# Tuning a minibinder against a metal-dependent phosphohydrolase

The target is a metal-dependent phosphohydrolase from Candidatus Marinimicrobia, or possibly one domain of it.

Target sequence: MSDIKVLVPLADGFEEIEAVTIIDMLRRAGAVVVSAGLHERQVTGGHEIRLETDALLDDVLNKSWDLIVLPGGSKGVENLLADTRILSLIRRHDKAGKEIGAICAAPRVLEKTGITKGRTLTIHPMQREYLKVSTVEDKAVVMSDRMITGRSAGAAMAFSLALISRLMGKDVAESVEKGVISGVRFDT

Starting minibinder, 63 residues: NTPFSEEKIEFKFDLAKGLIRALKRKGLDTPEGREETIKEVLRRQLKREEDVEEMWRQIEKRL

Backbone model:
């Protein structure tokens, strides 16, 4: 049985609640999660928490993934938007029919790649105007085909459980939810 | 006889090569330093220290 492989790109300014929750919960589910720093393995979040990533982006850029998931953070998302490697990677991943997740401000990255037409997303309310061609719903988690979006840091657990349910099945997501005792619904 | 499929070993070997390249770019690649760096990343992905040691053995012999 092949591993479920997940890439989490991390830029300086990333949202710590979102990134850590995503990585933690997907690892609890049994996924092989690789965090990748854009330029260095030492990456500082928007609230001054430093992470040492598993890899550098350049060293995993040509690999295939079951999921690419983008954490938010205003500065972190600006850094992702500015990185053409990230934009190209997401376009290639979408063309391959693979799953994509983005939370908080990060759906802006999906919009910039041009893959969001005809899809329904959620986004941090303060960032809503950056989504020009997609339909926007103000919900904790929105799923549209292979694209899953989360509204904000407060939705990080629900978003992570939805990713697990989609990639690894509802029973695995329920097991993880019981283990963290979140009380969060994720039946989408 | 290893508990890992060839696909799992190949994925971790590719990550390890990336870590070695990063160490070389900084002038920090030594046999002891590369083992330590690679095992640290392996511990983030494998639950048991025995599995970390076995995966390292598989990676090392391919280096």
């Amino acid at each position: 049985m092949s591993d479920i492989k997940v890439l989490v790109p991390l830029a300086d300014g990333f949202e710590e609640i979102e990134a850590v929750t995503i990585i933690d919960m997907l690892r609890r589910a049994g996924a092989v999660v690789v965090s990748a720093g854009l330029h260095e393995r030492q990456v500082t979040g928007g609230h001054e928490i430093r992470l040492e990533t598993d890899a550098l982006l350049d060293d995993v850029l040509n690999k295939s993934w079951d999921l690419i998931v983008l954490p938010g953070g205003s500065k972190g998302v600006e850094n992702l938007l500015a990185d053409t490697r990230i934009l190209s990677l997401i376009r290639r991943h979408d063309k391959a029919g693979k799953e994509i997740g983005a939370i908080c401000a990060a759906p802006r990255v999906l919009e910039k790649t041009g893959i969001t037409k005809g899809r329904t997303l959620t986004i941090h309310p303060m960032q809503r105007e950056y989504l020009k061609v997609s339909t926007v719903e103000d919900k904790a988690v929105v799923m549209s085909d292979r694209m899953i979006t989360g509204r904000s840091a407060g939705a990080a657990m629900a978003f992570s459980l939805a990713l697990i349910s989609r990639l690894m099945g509802k029973d695995v997501a329920e097991s993880v939810e019981k283990g963290v005792i979140s009380g969060v619904r994720f039946d989408t | 006889n290893t508990p890992f499929s060839e696909e799992k070993i190949e994925f971790k070997f590719d990550l390890a090569k990336g870590l070695i390249r990063a160490l070389k770019r900084k002038g920090l690649d030594t046999p002891e330093g590369r083992e330590e760096t690679i095992k640290e990343v392996l511990r983030r992905q494998l639950k048991r220290e025995e599995d970390v040691e076995e995966m390292w053995r598989q990676i090392e012999k391919r280096l």

The site includes a hydrophobic patch formed by target Val32, Val34 and Trp65, along with charged residues such as Lys5, Arg41, Glu52, Asp54, Asp59 and Lys63. The binder meets it with two helices. All structures and outcomes here are computed rather than measured, and real binding may differ.

## 1. Phe11Leu

Binder Phe11, in the first helix, rests against target Lys5, Val32, Val34, Lys63 and Trp65. Leucine here is predicted to be very damaging, and the starting design remains the running best. The variant cannot be placed reliably on the target, which suggests that the patch needs a broad ring and that hydrophobicity alone is insufficient.

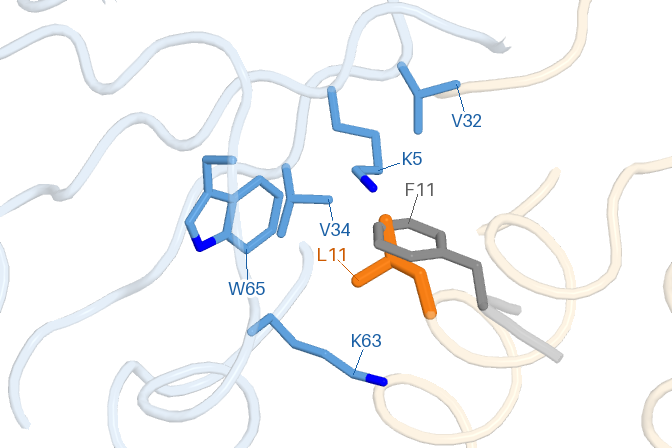
Phe11Leu, with the old side chain in gray, the new one in orange, and target Lys5, Val32, Val34, Lys63 and Trp65 in blue. In every panel, a dashed line is a polar contact in that particular model; only those that persist from model to model count as bonds in the text.

## 2. Glu7Asp and Asp14Asn

On the first helix, Glu7 forms a salt bridge with target Lys5, while Asp14 lies against target Lys63 and pairs with its charge. With both mutated, predicted binding is greatly reduced, so neither change is kept. No dependable bound arrangement emerges. Shorter reach at position 7, lost charge at 14, or both could be responsible.

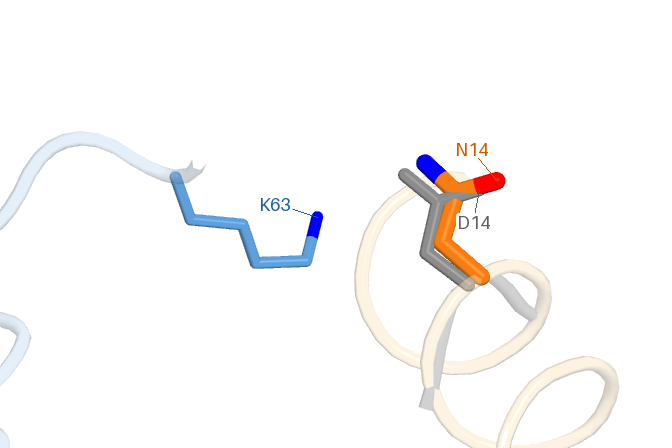
Asp14Asn near target Lys63, with the variant laid onto the earlier design's pose.

## 3. Lys12Phe

Lys12, in the first helix, only grazes target Val32. With phenylalanine the modelled interaction gets stronger, and this variant becomes the running best. The ring settles against Val32, and binder Gln45 gains a hydrogen bond to the backbone of target Val33. A nonpolar ring probably covers the valine better than a flexible, charged lysine.

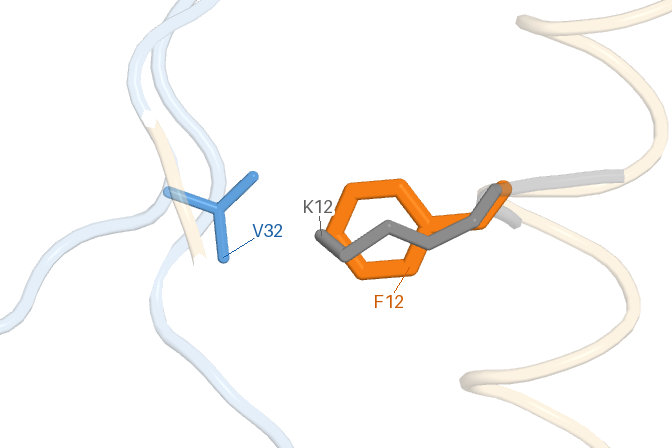
Lys12Phe beside target Val32.

## 4. Glu40Tyr

Glu40, in the second helix, sits near target Glu52, another negative charge. The predicted effect of tyrosine is negative, so Glu40 stays. The ring makes only glancing contact with Glu52, and binder Glu7 loses a hydrogen bond it makes to target Ser2 in the running best. Removing an apparent repulsion seems insufficient by itself.

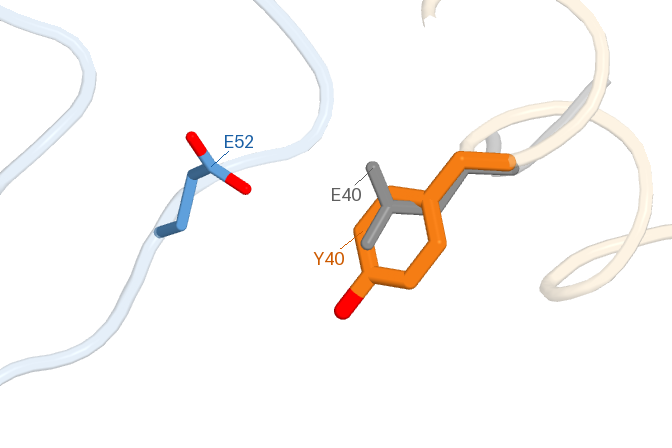
Glu40Tyr beside target Glu52.

## 5. Leu19Phe

Leu19, in the first helix, leans on target Arg41. Phenylalanine makes the modelled interaction much weaker and is discarded. The variant has no trustworthy bound position to inspect, but the rigid ring may be too bulky for the space leucine fills.

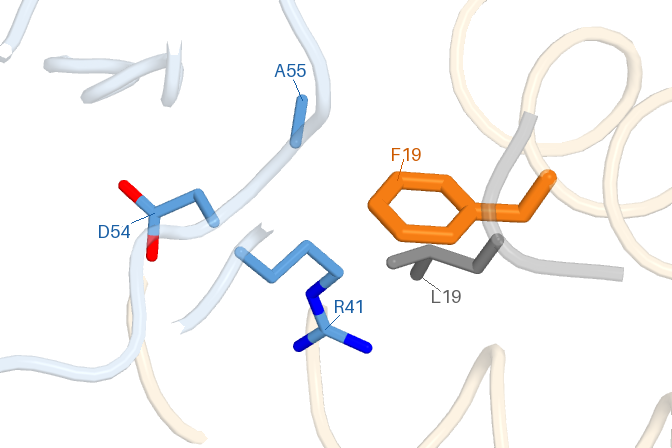
Leu19Phe with target Arg41, Asp54 and Ala55.

## 6. Arg21Phe and Arg44Asn

Arg21, in the first helix, forms a salt bridge with target Asp59. Arg44, in the second, pairs with target Glu52 and Asp54 and hydrogen-bonds to the backbone of Glu52 and Thr53, despite the nearby positive charge of target Arg41. Together the mutations are predicted to be highly damaging, and both arginines stay.

Phe21 scarcely reaches Asp59. Asn44 hydrogen-bonds to Asp54, as binder Gln45 now does, and its backbone bonds to target Arg27. These neutral contacts probably cannot replace the salt bridges, though neither mutation can be blamed individually.

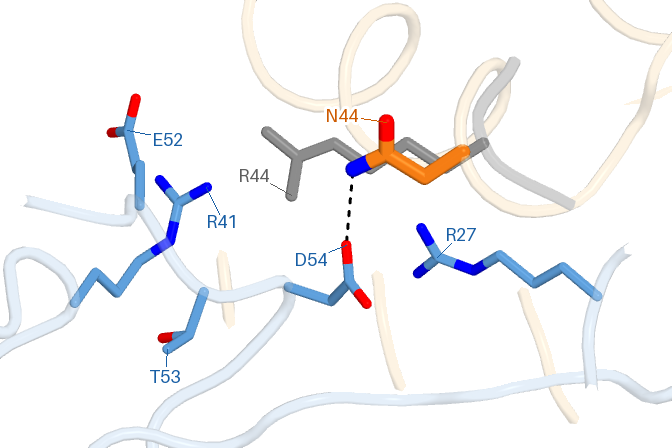
Arg44Asn among target Arg27, Arg41, Glu52, Thr53 and Asp54.

## 7. Leu15Ile and Gln45Asn

Leu15, in the first helix, contacts target Val34, and Gln45, in the second, hydrogen-bonds to the backbone of target Val33. Predicted binding is improved, and both mutations join Phe12 in the running best.

Ile15 still sits against Val34. Asn45 keeps the backbone bond, adds a hydrogen bond to target Arg27 and nestles against target Val32. The shorter amide plausibly fits more snugly, although isoleucine may also contribute.

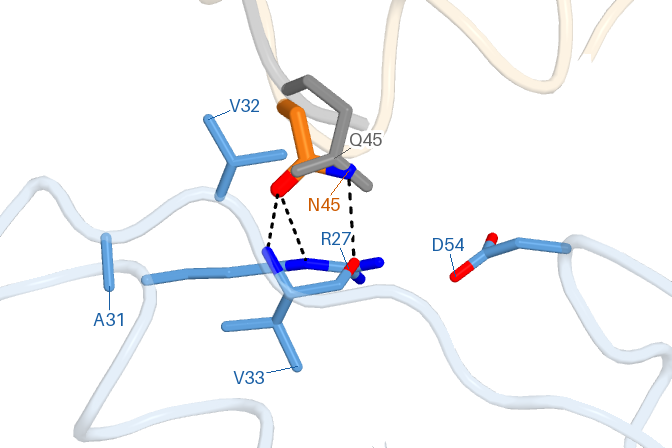
Gln45Asn with target Arg27, Ala31, Val32, Val33 and Asp54.

## 8. Glu40Ser and Asn45Gln

Binder Glu40 still neighbors target Glu52, while Asn45 engages target Arg27, Val32 and Val33. With serine at 40 and glutamine restored at 45, the modelled interaction gets weaker, and the running best stands.

Ser40 finds no lasting partner, and Gln45 keeps only the Val33 backbone bond. Binder Ile15 also loses its contact with target Val34, and binder Arg44 its backbone bond to Arg27. This fits a preference for asparagine at 45, but the serine's effect cannot be separated out.

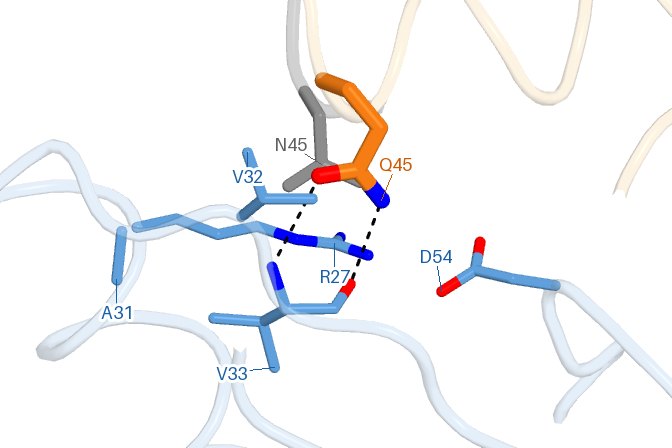
Asn45Gln with target Arg27, Ala31, Val32, Val33 and Asp54.

## 9. Ala22Glu

Ala22, in the first helix, just brushes target Leu56. Glutamate is predicted to be advantageous and is carried into the running best. It lies along target Arg41 and forms a salt bridge with it. The gain likely comes from reaching a positive charge that alanine cannot engage.

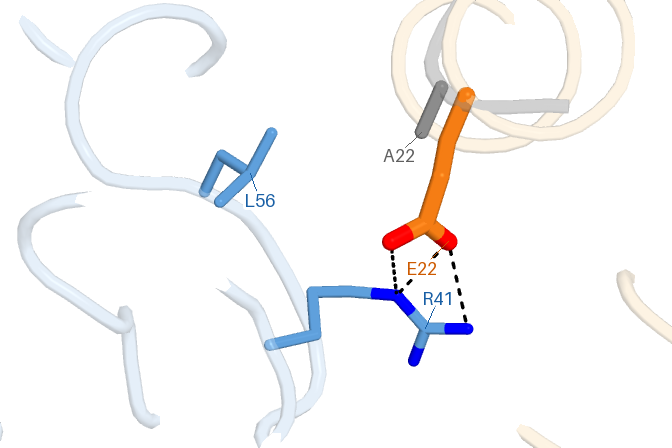
Ala22Glu with target Arg41 and Leu56.

## 10. Glu22Asp

This mutation shortens binder Glu22, now paired with target Arg41, by one carbon. It is predicted to be tolerated, with binding about unchanged, and the running best keeps glutamate. Asp22 gives up the salt bridge and rests against target Leu56. That packing may compensate, or negative charge may help here even without a direct bridge.

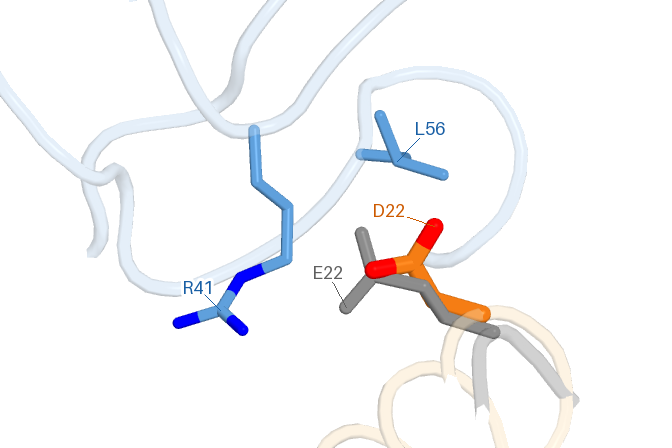
Glu22Asp with target Arg41 and Leu56.

## 11. Asn45Ala

Binder Asn45 touches target Val32 and hydrogen-bonds to Arg27 and the Val33 backbone. With alanine, predicted binding is sharply reduced, so Asn45 stays. Only the Val32 contact survives at this position. Elsewhere, binder Asp14 gains packing against target Lys63, and Glu7 loses its bond to target Ser2. The amide's hydrogen bonds appear to supply much of this position's value.

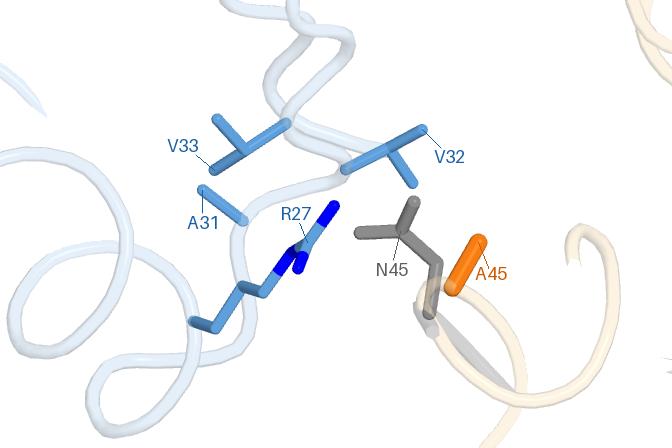
Asn45Ala with target Arg27, Ala31, Val32 and Val33.

## 12. Gly18Ser

Gly18, in the first helix, makes marginal contact with target Asp59. The predicted effect of serine is strongly negative, and glycine is retained. Ser18 presses against Asp59 and hydrogen-bonds to it, so the contacts do not explain the loss. Perhaps even a small side chain keeps the helix from seating closely.

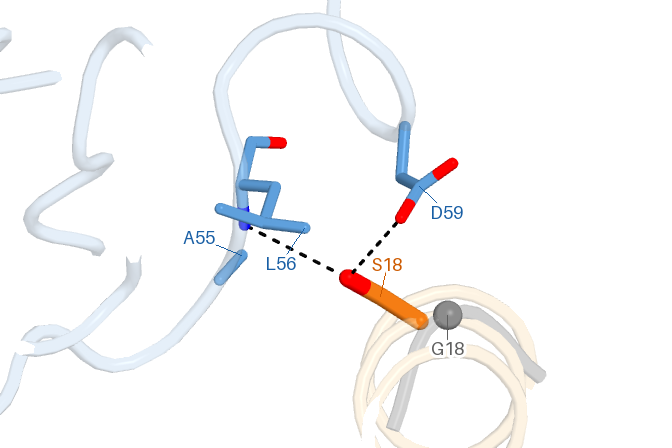
Gly18Ser with target Ala55, Leu56 and Asp59.

## 13. Arg44Lys

Binder Arg44 bridges target Glu52 and Asp54, hydrogen-bonds to the Glu52 and Thr53 backbone, and bonds to target Arg27 through its own backbone. Lysine weakens the modelled interaction and is not adopted.

Lys44 packs against Arg27 and keeps several of these bonds, but loses the Glu52 salt bridge and the Thr53 bond. Binder Asn45 also lets go of Arg27. Arginine's branched guanidinium group can probably serve more partners at once than lysine's amine.

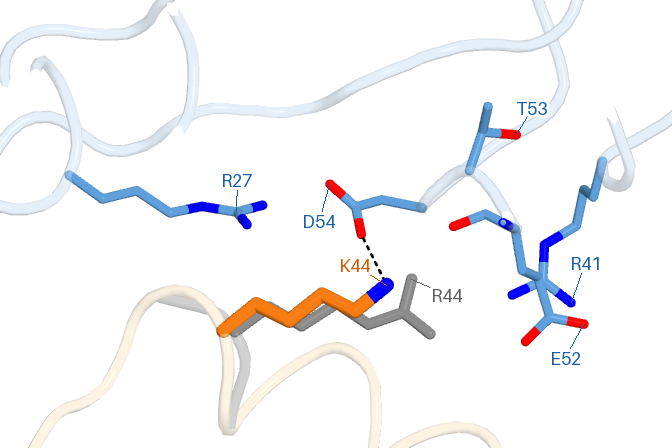
Arg44Lys among target Arg27, Arg41, Glu52, Thr53 and Asp54.

## 14. Arg44Tyr

Here an aromatic ring replaces the same arginine, with its links to target Arg27, Glu52, Thr53 and Asp54. The mutation is predicted to be severely damaging, so Arg44 stays. Tyr44 lies against Arg27 and Asp54 without the polar network. Binder Asp14 gains packing against target Lys63, while Glu7 loses its bond to target Ser2. The milder loss with lysine suggests that positive charge matters here.

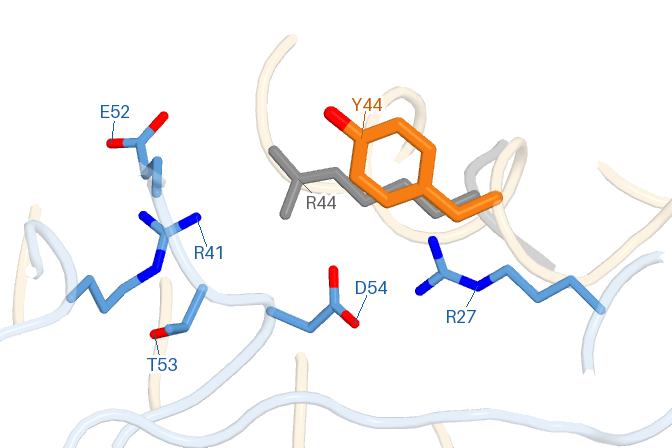
Arg44Tyr among target Arg27, Arg41, Glu52, Thr53 and Asp54.

## 15. Glu7Phe

Binder Glu7 hydrogen-bonds to target Ser2 and pairs with target Lys5. Phenylalanine reduces predicted binding and is set aside. The ring makes no consistent contact with the target, presumably because it offers these polar partners neither a charge nor a good hydrogen-bond acceptor.

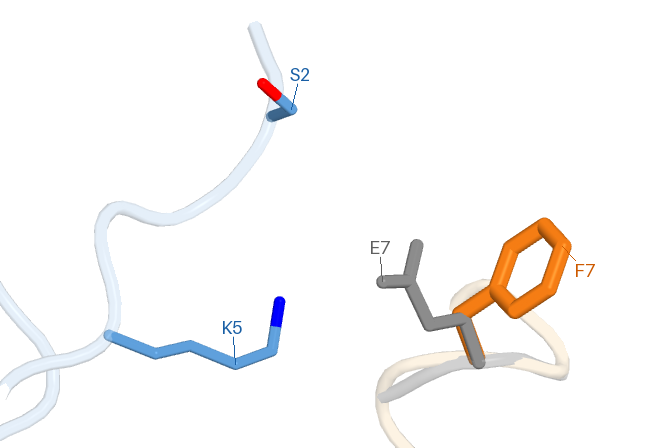
Glu7Phe with target Ser2 and Lys5.

## 16. Asn45Asp

Binder Asn45, in contact with target Arg27, Val32 and Val33, becomes an acid of similar shape. The predicted effect is negative, and asparagine remains. Asp45 forms a salt bridge with Arg27, touches both valines and keeps the Val33 backbone bond, but it also brings negative charge close to target Asp54. That repulsion, perhaps with the cost of shedding water, may outweigh the new bridge.

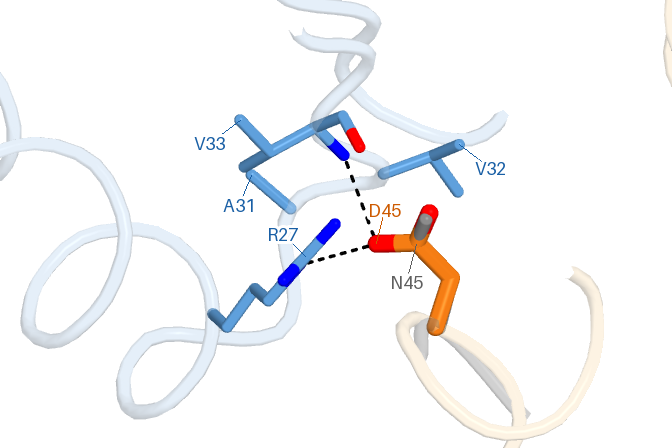
Asn45Asp with target Arg27, Ala31, Val32 and Val33.

## What this target wants from a binder

The overall best design carries Lys12Phe, Leu15Ile, Ala22Glu and Gln45Asn. Its predicted binding is greatly improved over the start, and its interface is modelled with confidence.

Final sequence: NTPFSEEKIEFFFDIAKGLIRELKRKGLDTPEGREETIKEVLRRNLKREEDVEEMWRQIEKRL

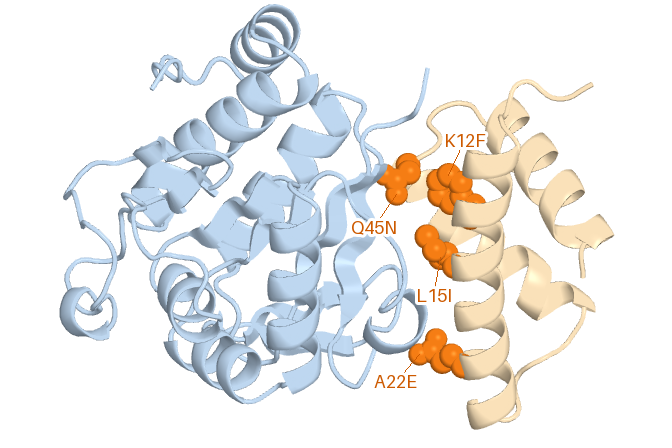
The final complex, with the target in pale blue, the binder in pale orange and the side chains that differ from the start as orange spheres.

On the binder's first helix, the predictions favor phenylalanines at 11 and 12 over the hydrophobic patch, aliphatic side chains at 15 and 19, and glycine at 18. They also favor acids facing the target's positive charges: Glu7 by Lys5, and glutamate or aspartate at 22 by Arg41. Binder Asp14 and Arg21 make salt bridges too, though neither is tested alone.

On the second helix, the predictions favor arginine at 44 to span target Glu52 and Asp54, and neutral asparagine at 45 to bond with target Arg27 and the Val33 backbone.

They disfavor leucine at 11, serine at 18, the aromatic replacements tried at 7, 19, 40 and 44, lysine at 44, and removing or charging the amide at 45. An extra hydrogen bond or salt bridge appears to help only when the side chain also suits the space and charges around it.